# Reshaping a minibinder against a Chitinophaga BFN domain protein

The starting design was an 80-residue minibinder that laid three strands against a mostly β-strand surface of a BFN domain-containing protein from Chitinophaga, with its helices reaching the edges of the site.

Target sequence: MSVFSITLESLSIITYKAYNPVEEKEDYSGELRVAAIIRVSAASKKVAVVIKAEGYIRTGKGTQMIPVGYIETLTEFLTETGTANVKAGRKPVALTAEMENYLIGIAYNSTRGLLCERGRNDLMGAIVLPLVAPEKIVREVLQDT

Starting binder: MKLKDLTKEEAKAKIAELVKGYEAHVMYYPDEDGKISEVTITVLDEDGKPPAFFLDLDTDIDDIDLDGDTYNKILELSNN

The two are predicted to dock like this:
């Protein structure tokens, strides 16, 4: 069942940590590894998306990935589904794959902005979250029963 | 015991025990079935060089020594 309507309720940084391990201006490349957690609460009509990103750099010819930080963000949505499910004392409602990807996309794009600003003085914030299709972001889906 | 042989809950429990006593950041990467296929452990070092351990499905968690020379080589990241 598709979500009938969605309201963005809140957006926040849960955690931000930056390391700045290199002291020299050397050639290095940055990389972000991202995972999502979706928590669905049918009783409260809420969906929470946590985006977790950890940043790494590689320097020179070395292939070792050196951590530069991580960010965790929380994006909360109010959702409305068909009222018949609510009045029937319904079981927890699983999101469709389409809706999961839509909500993850919103949270991921919001995280790009939060990371850039929060980390503006750090190597961590110099790595811009790339444009990716939301379906490529690995996720854990948690359902309240 | 290798990561591939553990359920999500078993993997989280073993990793929680492994990092006990350390200030560490742990990140879990689930696959399409919700099983944990990769884990990253960054040990927070006040000297500003946080070593990272990259676990994949073939990693035996019992062989990891967060204090030792078992700091893993860089693993190629999945393009999920």
């Amino acid at each position: 069942m598709s979500v009938f309507s969605i309201t963005l309720e809140s957006l926040s940084i849960i955690t931000y940590k930056a390391y700045n391990p290199v002291e020299e201006k050397e050639d290095y490349s940055g990389e972000l590894r991202v995972a999502a957690i979706i928590r669905v609460s049918a009783a409260s009509k809420k969906v929470a998306v946590v985006i977790k990103a950890e940043g790494y750099i590689r320097t020179g010819k070395g292939t070792q990935m050196i951590p530069v930080g991580y960010i965790e963000t929380l994006t909360e949505f109010l959702t409305e589904t068909g009222t018949a499910n609510v009045k029937a004392g319904r079981k927890p409602v699983a999101l469709t794959a389409e809706m999961e990807n839509y909500l993850i996309g919103i949270a991921y794009n919001s995280t790009r902005g939060l990371l850039c600003e929060r980390g503006r003085n750090d190597l961590m914030g110099a790595i811009v979250l790339p444009l990716v299709a939301p379906e490529k972001i690995v996720r854990e889906v948690l359902q309240d029963t | 015991m290798k990561l591939k042989d553990l359920t999500k809950e078993e993997a989280k429990a073993k990793i929680a025990e492994l990092v006990k006593g350390y200030e560490a950041h742990v990140m879990y990467y689930p696959d399409e079935d919700g099983k944990i296929s990769e884990v990253t452990i960054t040990v927070l070092d006040e000297d500003g060089k946080p070593p990272a351990f990259f676990l994949d499905l073939d990693t035996d968690i019992d062989d990891i020594d967060l204090d030792g020379d078992t700091y893993n080589k860089i693993l190629e990241l999945s393009n999920n």

All structures and binding effects described here were computed, and none was measured in an experiment.

On the binder's first strand, His25 lay against target Tyr70 and hydrogen-bonded to target Glu72. Binder Met27 and Tyr29 covered the area around target Ala35 and Glu54. From the second strand, Glu38 and Thr40 engaged target Arg33, while Leu44 rested on target Tyr19. Lys8 and Lys12, in the binder's first helix, formed salt bridges with target Glu140.

## 1. H25E+K73R

With H25E+K73R, the modelled interface deteriorated sharply. No reliable pose emerged, leaving only the old contacts as a guide. Binder His25 had hydrogen-bonded to target Glu72, so a glutamate there plausibly brought like charges together. Lys73, in the binder's second helix, had no stable contact and is the weaker suspect.

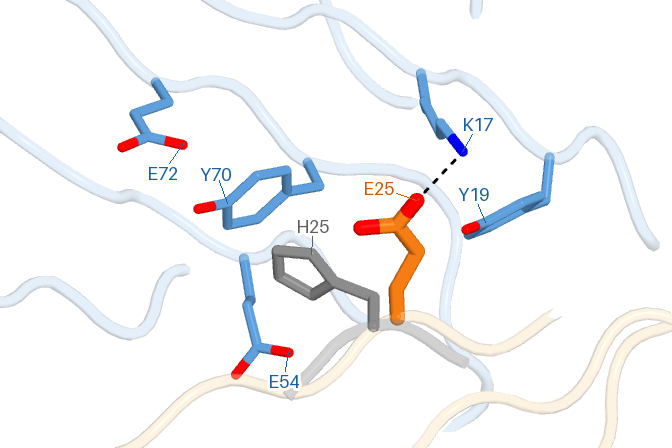
H25E near target Tyr70 and Glu72, with the old side chain in gray, the new one in orange and target residues in blue. These views use one predicted model apiece and draw its polar contacts as dashes; the description keeps to bonds found in a majority of the models.

## 2. Y29F+P30L

The modelled interface deteriorated after the first-strand swaps Y29F+P30L. Binder Phe29 still covered target Arg33 and Ala35 but lacked the hydroxyl that had bonded to target Glu54. Binder Leu30 touched target Glu140, whereas proline had rested on target Val138 and Arg139. Either change could have been costly.

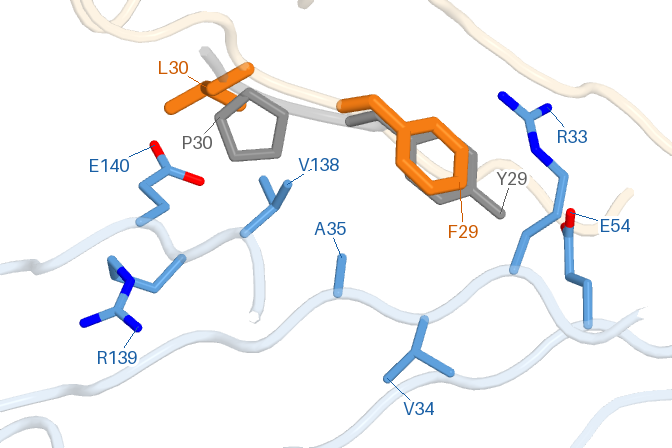
Y29F+P30L among target Arg33, Ala35, Glu54 and Val138 to Glu140.

## 3. K12R+A52T+F54H+I74Y

K12R+A52T+F54H+I74Y made the modelled interface deteriorate. Binder Arg12 preserved the salt bridge to target Glu140, and binder Tyr74 found no lasting partner. On the third strand, Thr52 and His54 both touched target Tyr56, but the earlier contacts with target Pro67 and Met65 disappeared. Polar side chains may suit that greasy patch less well.

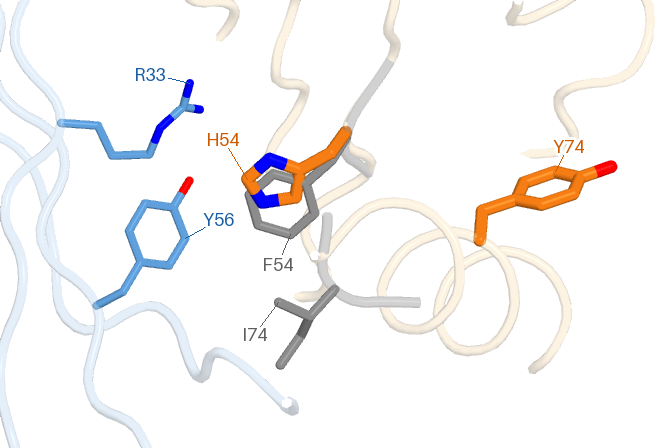
I74Y and F54H with target Arg33 and Tyr56, the old binder overlaid on the new pose.

## 4. Y29F+E38R

Combining Y29F+E38R caused a large deterioration of the modelled interface, and the binder could not be placed with confidence. Binder Glu38 had formed a salt bridge with target Arg33. Reversing its charge probably turned attraction into repulsion, on top of losing the hydroxyl at binder position 29.

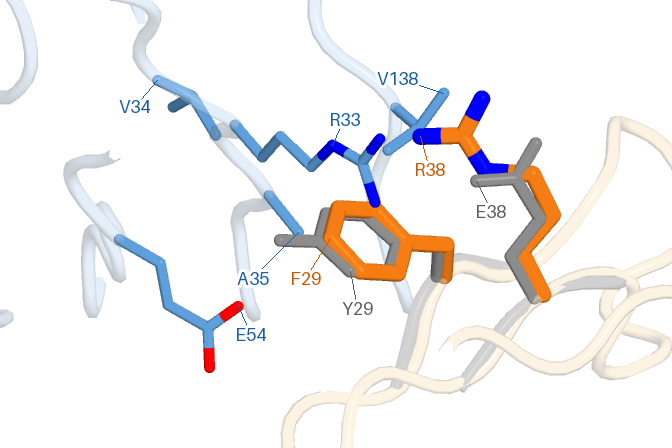
Y29F+E38R beside target Arg33, Ala35 and Glu54.

## 5. A52V+Y71F+I74T

A52V+Y71F+I74T left the modelled interface about the same. Binder Val52 stayed on target Pro67, while binder Phe71 lost the tyrosine's hydrogen bond and packing with target Gln64. Further along the binder's second helix, Thr74 met target Thr63, and Leu75 reached target Arg58 and Met65. Gains and losses may have cancelled, and the parent sequence was kept.

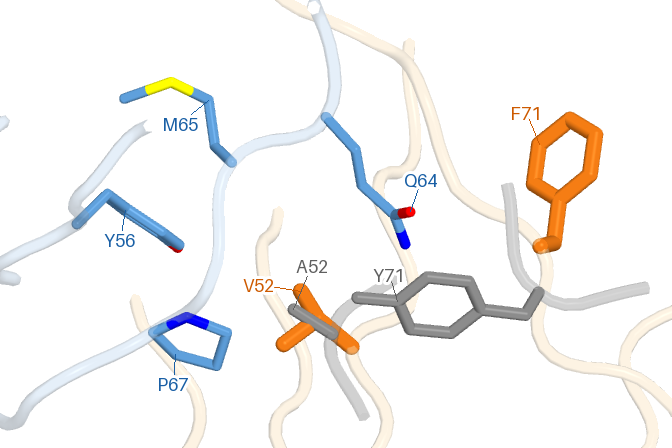
A52V and Y71F near target Gln64, Met65 and Pro67.

## 6. G48Q+I74L+L77H

The modelled interface was essentially unchanged by G48Q+I74L+L77H. Gln48, on the binder's third strand, only brushed target Tyr19 to Pro21, and neither helix position held a contact. These swaps seem to have been too peripheral to matter, and none was retained.

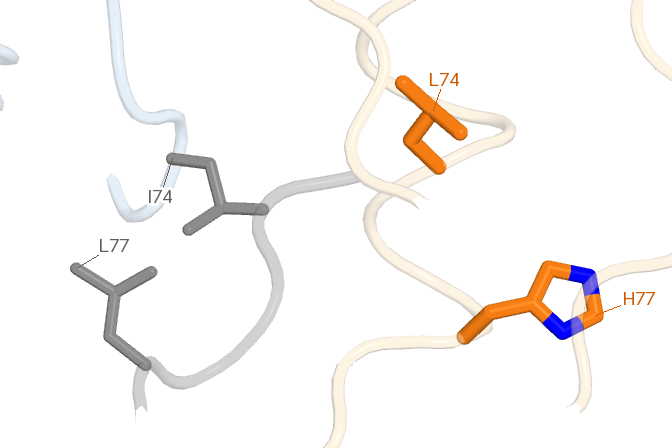
I74L and L77H, with the old binder overlaid on the new pose and no target residue near enough to draw.

## 7. Y29F+L44W

With Y29F+L44W, the modelled interface improved, and this variant became the parent sequence. Binder Leu44 had touched only target Tyr19, whereas tryptophan spread across target Lys17 and the stretch from Pro67 to Tyr70. Binder Phe29 sat against target Arg33, Ala35 and Val138. Target Glu54 lost its hydrogen bonds to binder positions 29 and 40 but bonded to binder His25, and binder Glu23 gained a salt bridge to target Lys17.

A broad indole ring is well suited to covering an exposed strand surface. Since Y29F had also appeared in variants that fared worse, Trp44 is the likelier source of the gain, although it was never tested alone.

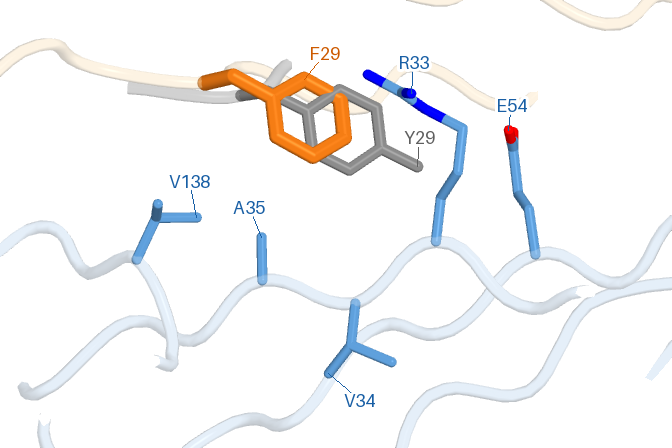
Y29F with target Arg33, Ala35, Glu54 and Val138.

## 8. A11F+H25N+P30L+S78L

After A11F+H25N+P30L+S78L, the modelled interface deteriorated badly. The pose shifted, with binder Asn25 hydrogen-bonding to target Lys52, Glu54 and Tyr70 but no longer to target Glu72. Binder Lys8 lost its salt bridge to target Glu140, and binder Phe29 left target Val138. The other swapped residues made little or no contact. New hydrogen bonds apparently could not make up for the altered seating.

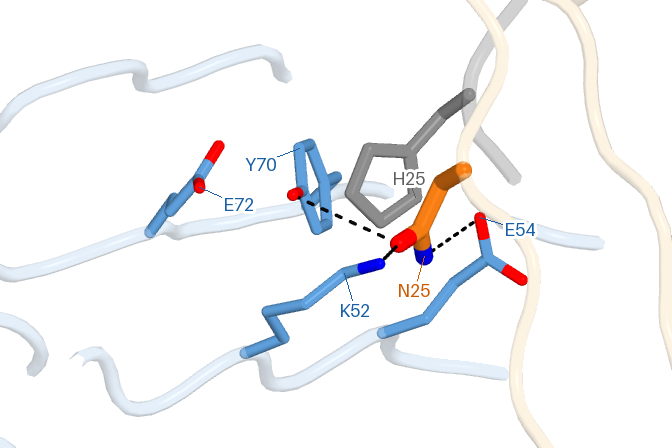
H25N among target Lys52, Glu54, Tyr70 and Glu72.

## 9. E23D+H25V+S78E

E23D+H25V+S78E improved the modelled interface, and all three swaps entered the parent sequence. Asp23, in a binder loop, kept the salt bridge to target Lys17. Binder Val25 gave up histidine's hydrogen bonds but stayed against target Tyr70, where binder Met27 now joined it. Binder Glu78 had no regular partner. Compact nonpolar packing around that tyrosine may be worth more than exposed hydrogen bonds, which compete with water, but the credit cannot be assigned to one swap.

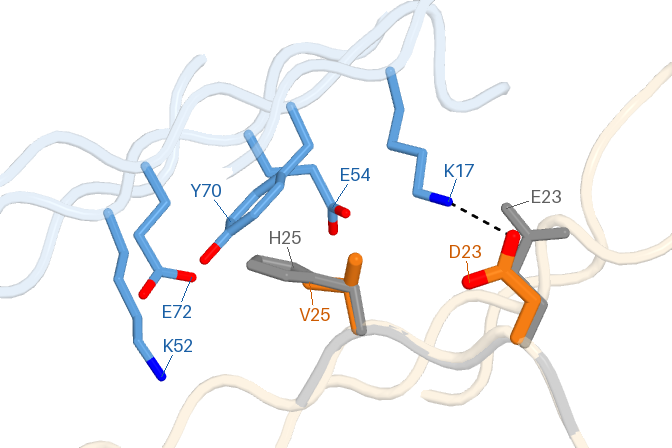
H25V and E23D near target Lys17, Glu54, Tyr70 and Glu72.

## 10. Y28F+F29L+K49Q+L75Y

The modelled interface deteriorated under Y28F+F29L+K49Q+L75Y. Binder Leu29 failed to hold the ring's contacts with target Arg33, Ala35 and Val138, and binder Tyr75 lost leucine's contact with target Gln64. Binder Gln49 still lay against target Tyr19 and Ile66, while binder position 28 remained marginal. This suggests that position 29 needs shape and reach as well as hydrophobicity.

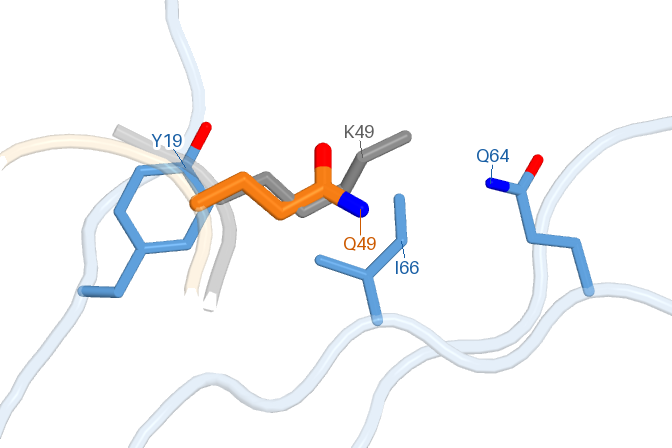
K49Q beside target Tyr19, Gln64 and Ile66.

## 11. V25A+V26M

V25A+V26M led to a deterioration of the modelled interface. Binder Ala25 still touched target Tyr70, and binder Met26 kept the backbone hydrogen bond to target Lys52. Elsewhere, binder Met27 gained packing, but contacts with target Val138 and Pro67 were lost. Alanine may cover the tyrosine too thinly, though the contacts do not clearly explain the result.

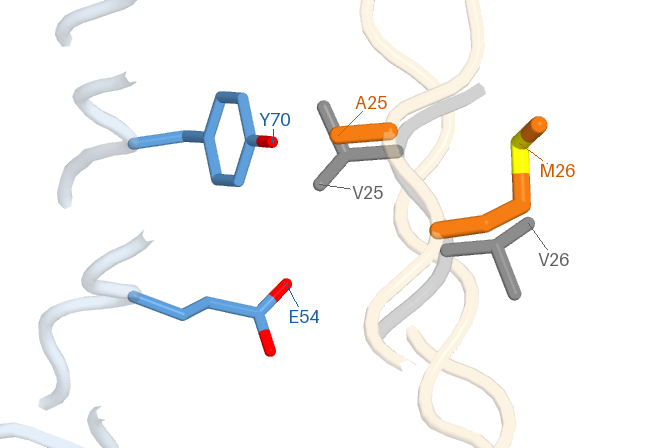
V25A+V26M with target Glu54 and Tyr70.

## 12. V25H+F29D+P30E+G48D

With V25H+F29D+P30E+G48D, the modelled interface deteriorated severely, leaving no trustworthy pose. Binder Phe29 and Pro30 had both rested on target Val138, and the proline also on target Glu140. Acids there would replace nonpolar packing with charge near a target carboxylate. That seems a likelier cause than restoring binder His25, which earlier parent sequences had accommodated.

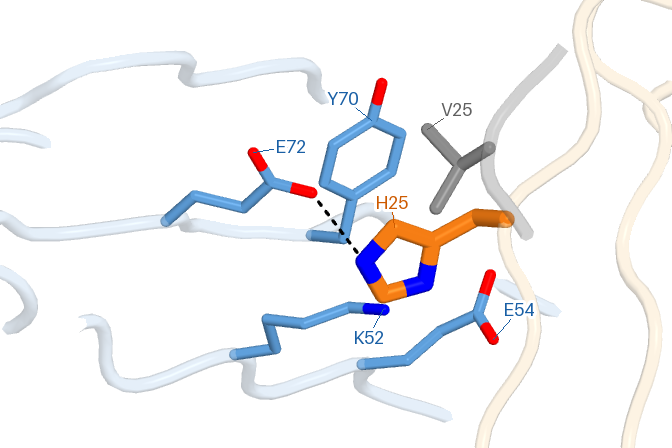
V25H near target Lys52, Glu54, Tyr70 and Glu72.

## 13. F29K+E76R

F29K+E76R brought a steep deterioration in the modelled interface. Binder Lys29 kept none of phenylalanine's packing against target Arg33, Ala35 and Val138. A flexible positive side chain is probably a poor match for a nonpolar patch bordered by arginine. Binder Glu76 had only grazed target Thr63, so less was at stake there.

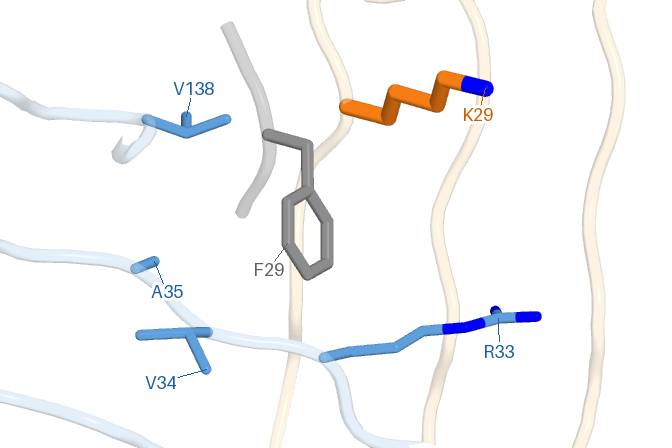
F29K beside target Arg33, Ala35 and Val138.

## 14. T40N+P51Y+D56T+I74E

For T40N+P51Y+D56T+I74E, the modelled interface improved, and the whole set passed into the parent sequence. On the binder's second strand, Asn40 kept the hydrogen bond to target Arg33, packed against it, and also bonded to target Tyr56. An amide can both donate and accept hydrogen bonds, which may suit this spot. The other swapped positions had no persistent contacts before or after, so Asn40 is the most visible explanation, though indirect effects remain possible.

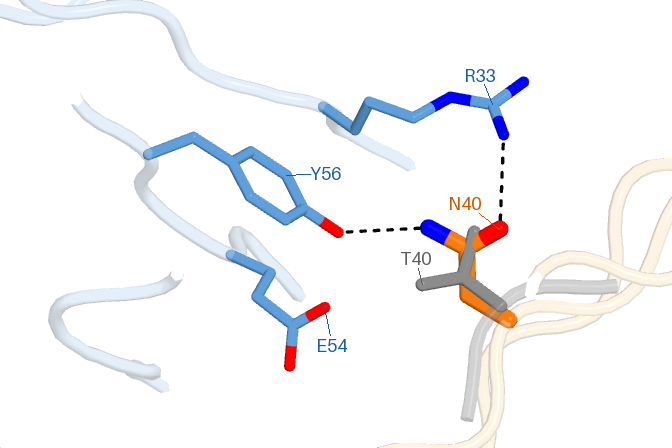
T40N among target Arg33, Glu54 and Tyr56.

## 15. V26Q+W44Y

Under V26Q+W44Y, the modelled interface deteriorated greatly, and no dependable pose was found. Binder Trp44 had been covering target Lys17, Ala18, Tyr19 and Gly69, a span that tyrosine may be too small to fill. Glutamine might also have disturbed the strand where binder Val26 made its backbone hydrogen bond to target Lys52.

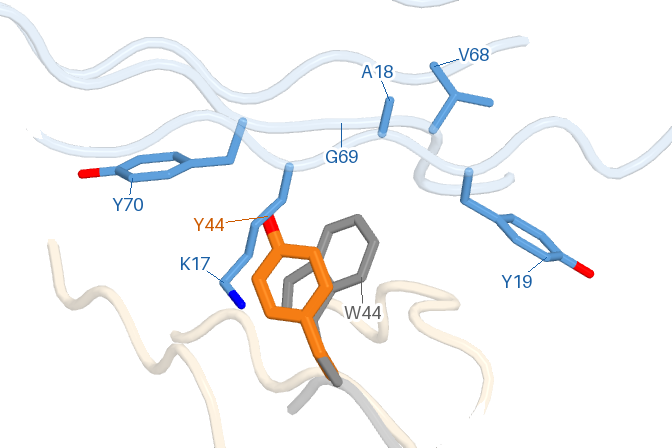
W44Y overlaid on the earlier design's pose, with target Lys17 to Tyr19 and Val68 to Tyr70.

## 16. K12R+V26F+N40E+E76Q

K12R+V26F+N40E+E76Q made the modelled interface deteriorate sharply. Binder Glu40 formed a salt bridge with target Arg33 and still bonded to target Tyr56, but it also sat close to target Glu54. That repulsion may have outweighed the new pairing. Binder Arg12 and Phe26 kept their predecessors' interactions, and binder Gln76 had no stable contact. However, every variant that replaced binder Val26 fared worse, so that swap may share the blame.

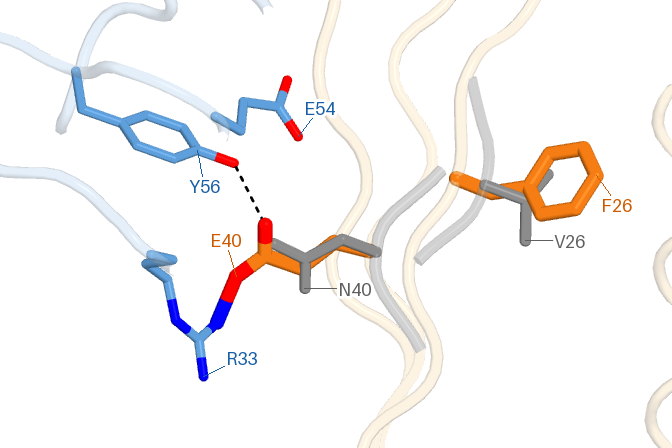
N40E and V26F with target Arg33, Glu54 and Tyr56.

## 17. F29W+K49R+P50S+E76S

Following F29W+K49R+P50S+E76S, the modelled interface deteriorated drastically, and the binder's placement became uncertain. Tryptophan may be too bulky for the space binder Phe29 occupied by target Arg33, Ala35 and Val138. The swaps also removed binder Pro50, which had lain against target Tyr19 and Pro67, and altered binder Lys49 beside it, so the cause is unresolved.

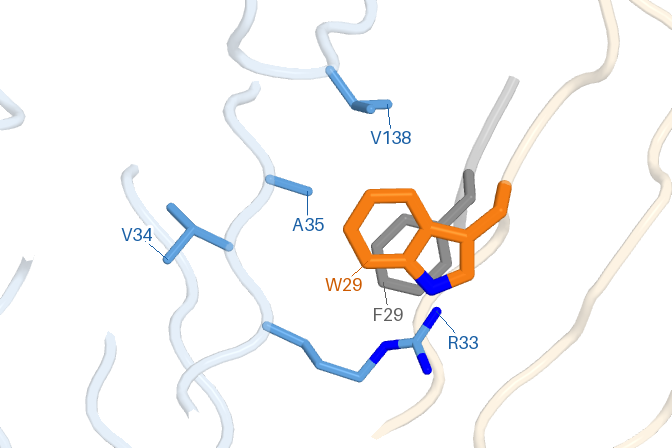
F29W near target Arg33, Val34, Ala35 and Val138.

## The resulting design and what the target wants

Variant 14 was the best overall, carrying E23D+H25V+Y29F+T40N+L44W+P51Y+D56T+I74E+S78E. Its interface was confidently modelled and greatly improved over the start.

Final binder: MKLKDLTKEEAKAKIAELVKGYDAVVMYFPDEDGKISEVNITVWDEDGKPYAFFLTLDTDIDDIDLDGDTYNKELELENN

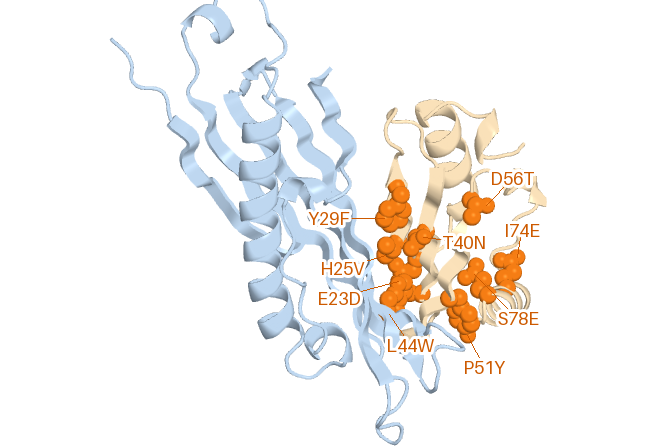
The whole final complex, with the target in pale blue, the binder in pale orange and side chains that differ from the start as orange spheres.

The predictions favor a binder whose strands present closely fitted nonpolar side chains. That means Val25 and Met27 against target Tyr70, Phe29 over target Arg33, Ala35 and Val138, and a broad Trp44 across target Lys17 to Tyr19. On the third strand, Pro50 covers target Tyr19 and Pro67, and Phe54 meets target Tyr56.

Around that packing, they favor complementary polar groups: acids at binder positions 23 and 38 for target Lys17 and Arg33, bases at binder positions 8 and 12 for target Glu140, and a neutral amide at binder position 40 between target Arg33 and Tyr56. Binder Val26 is best kept, along with its backbone bond to target Lys52.

Because the swaps came in groups, each preference is an inference. With that caution, the predictions argue against acids at binder positions 25 and 40, a positive charge at 38, a smaller side chain at 44, and a charged, smaller or much bulkier replacement for Phe29.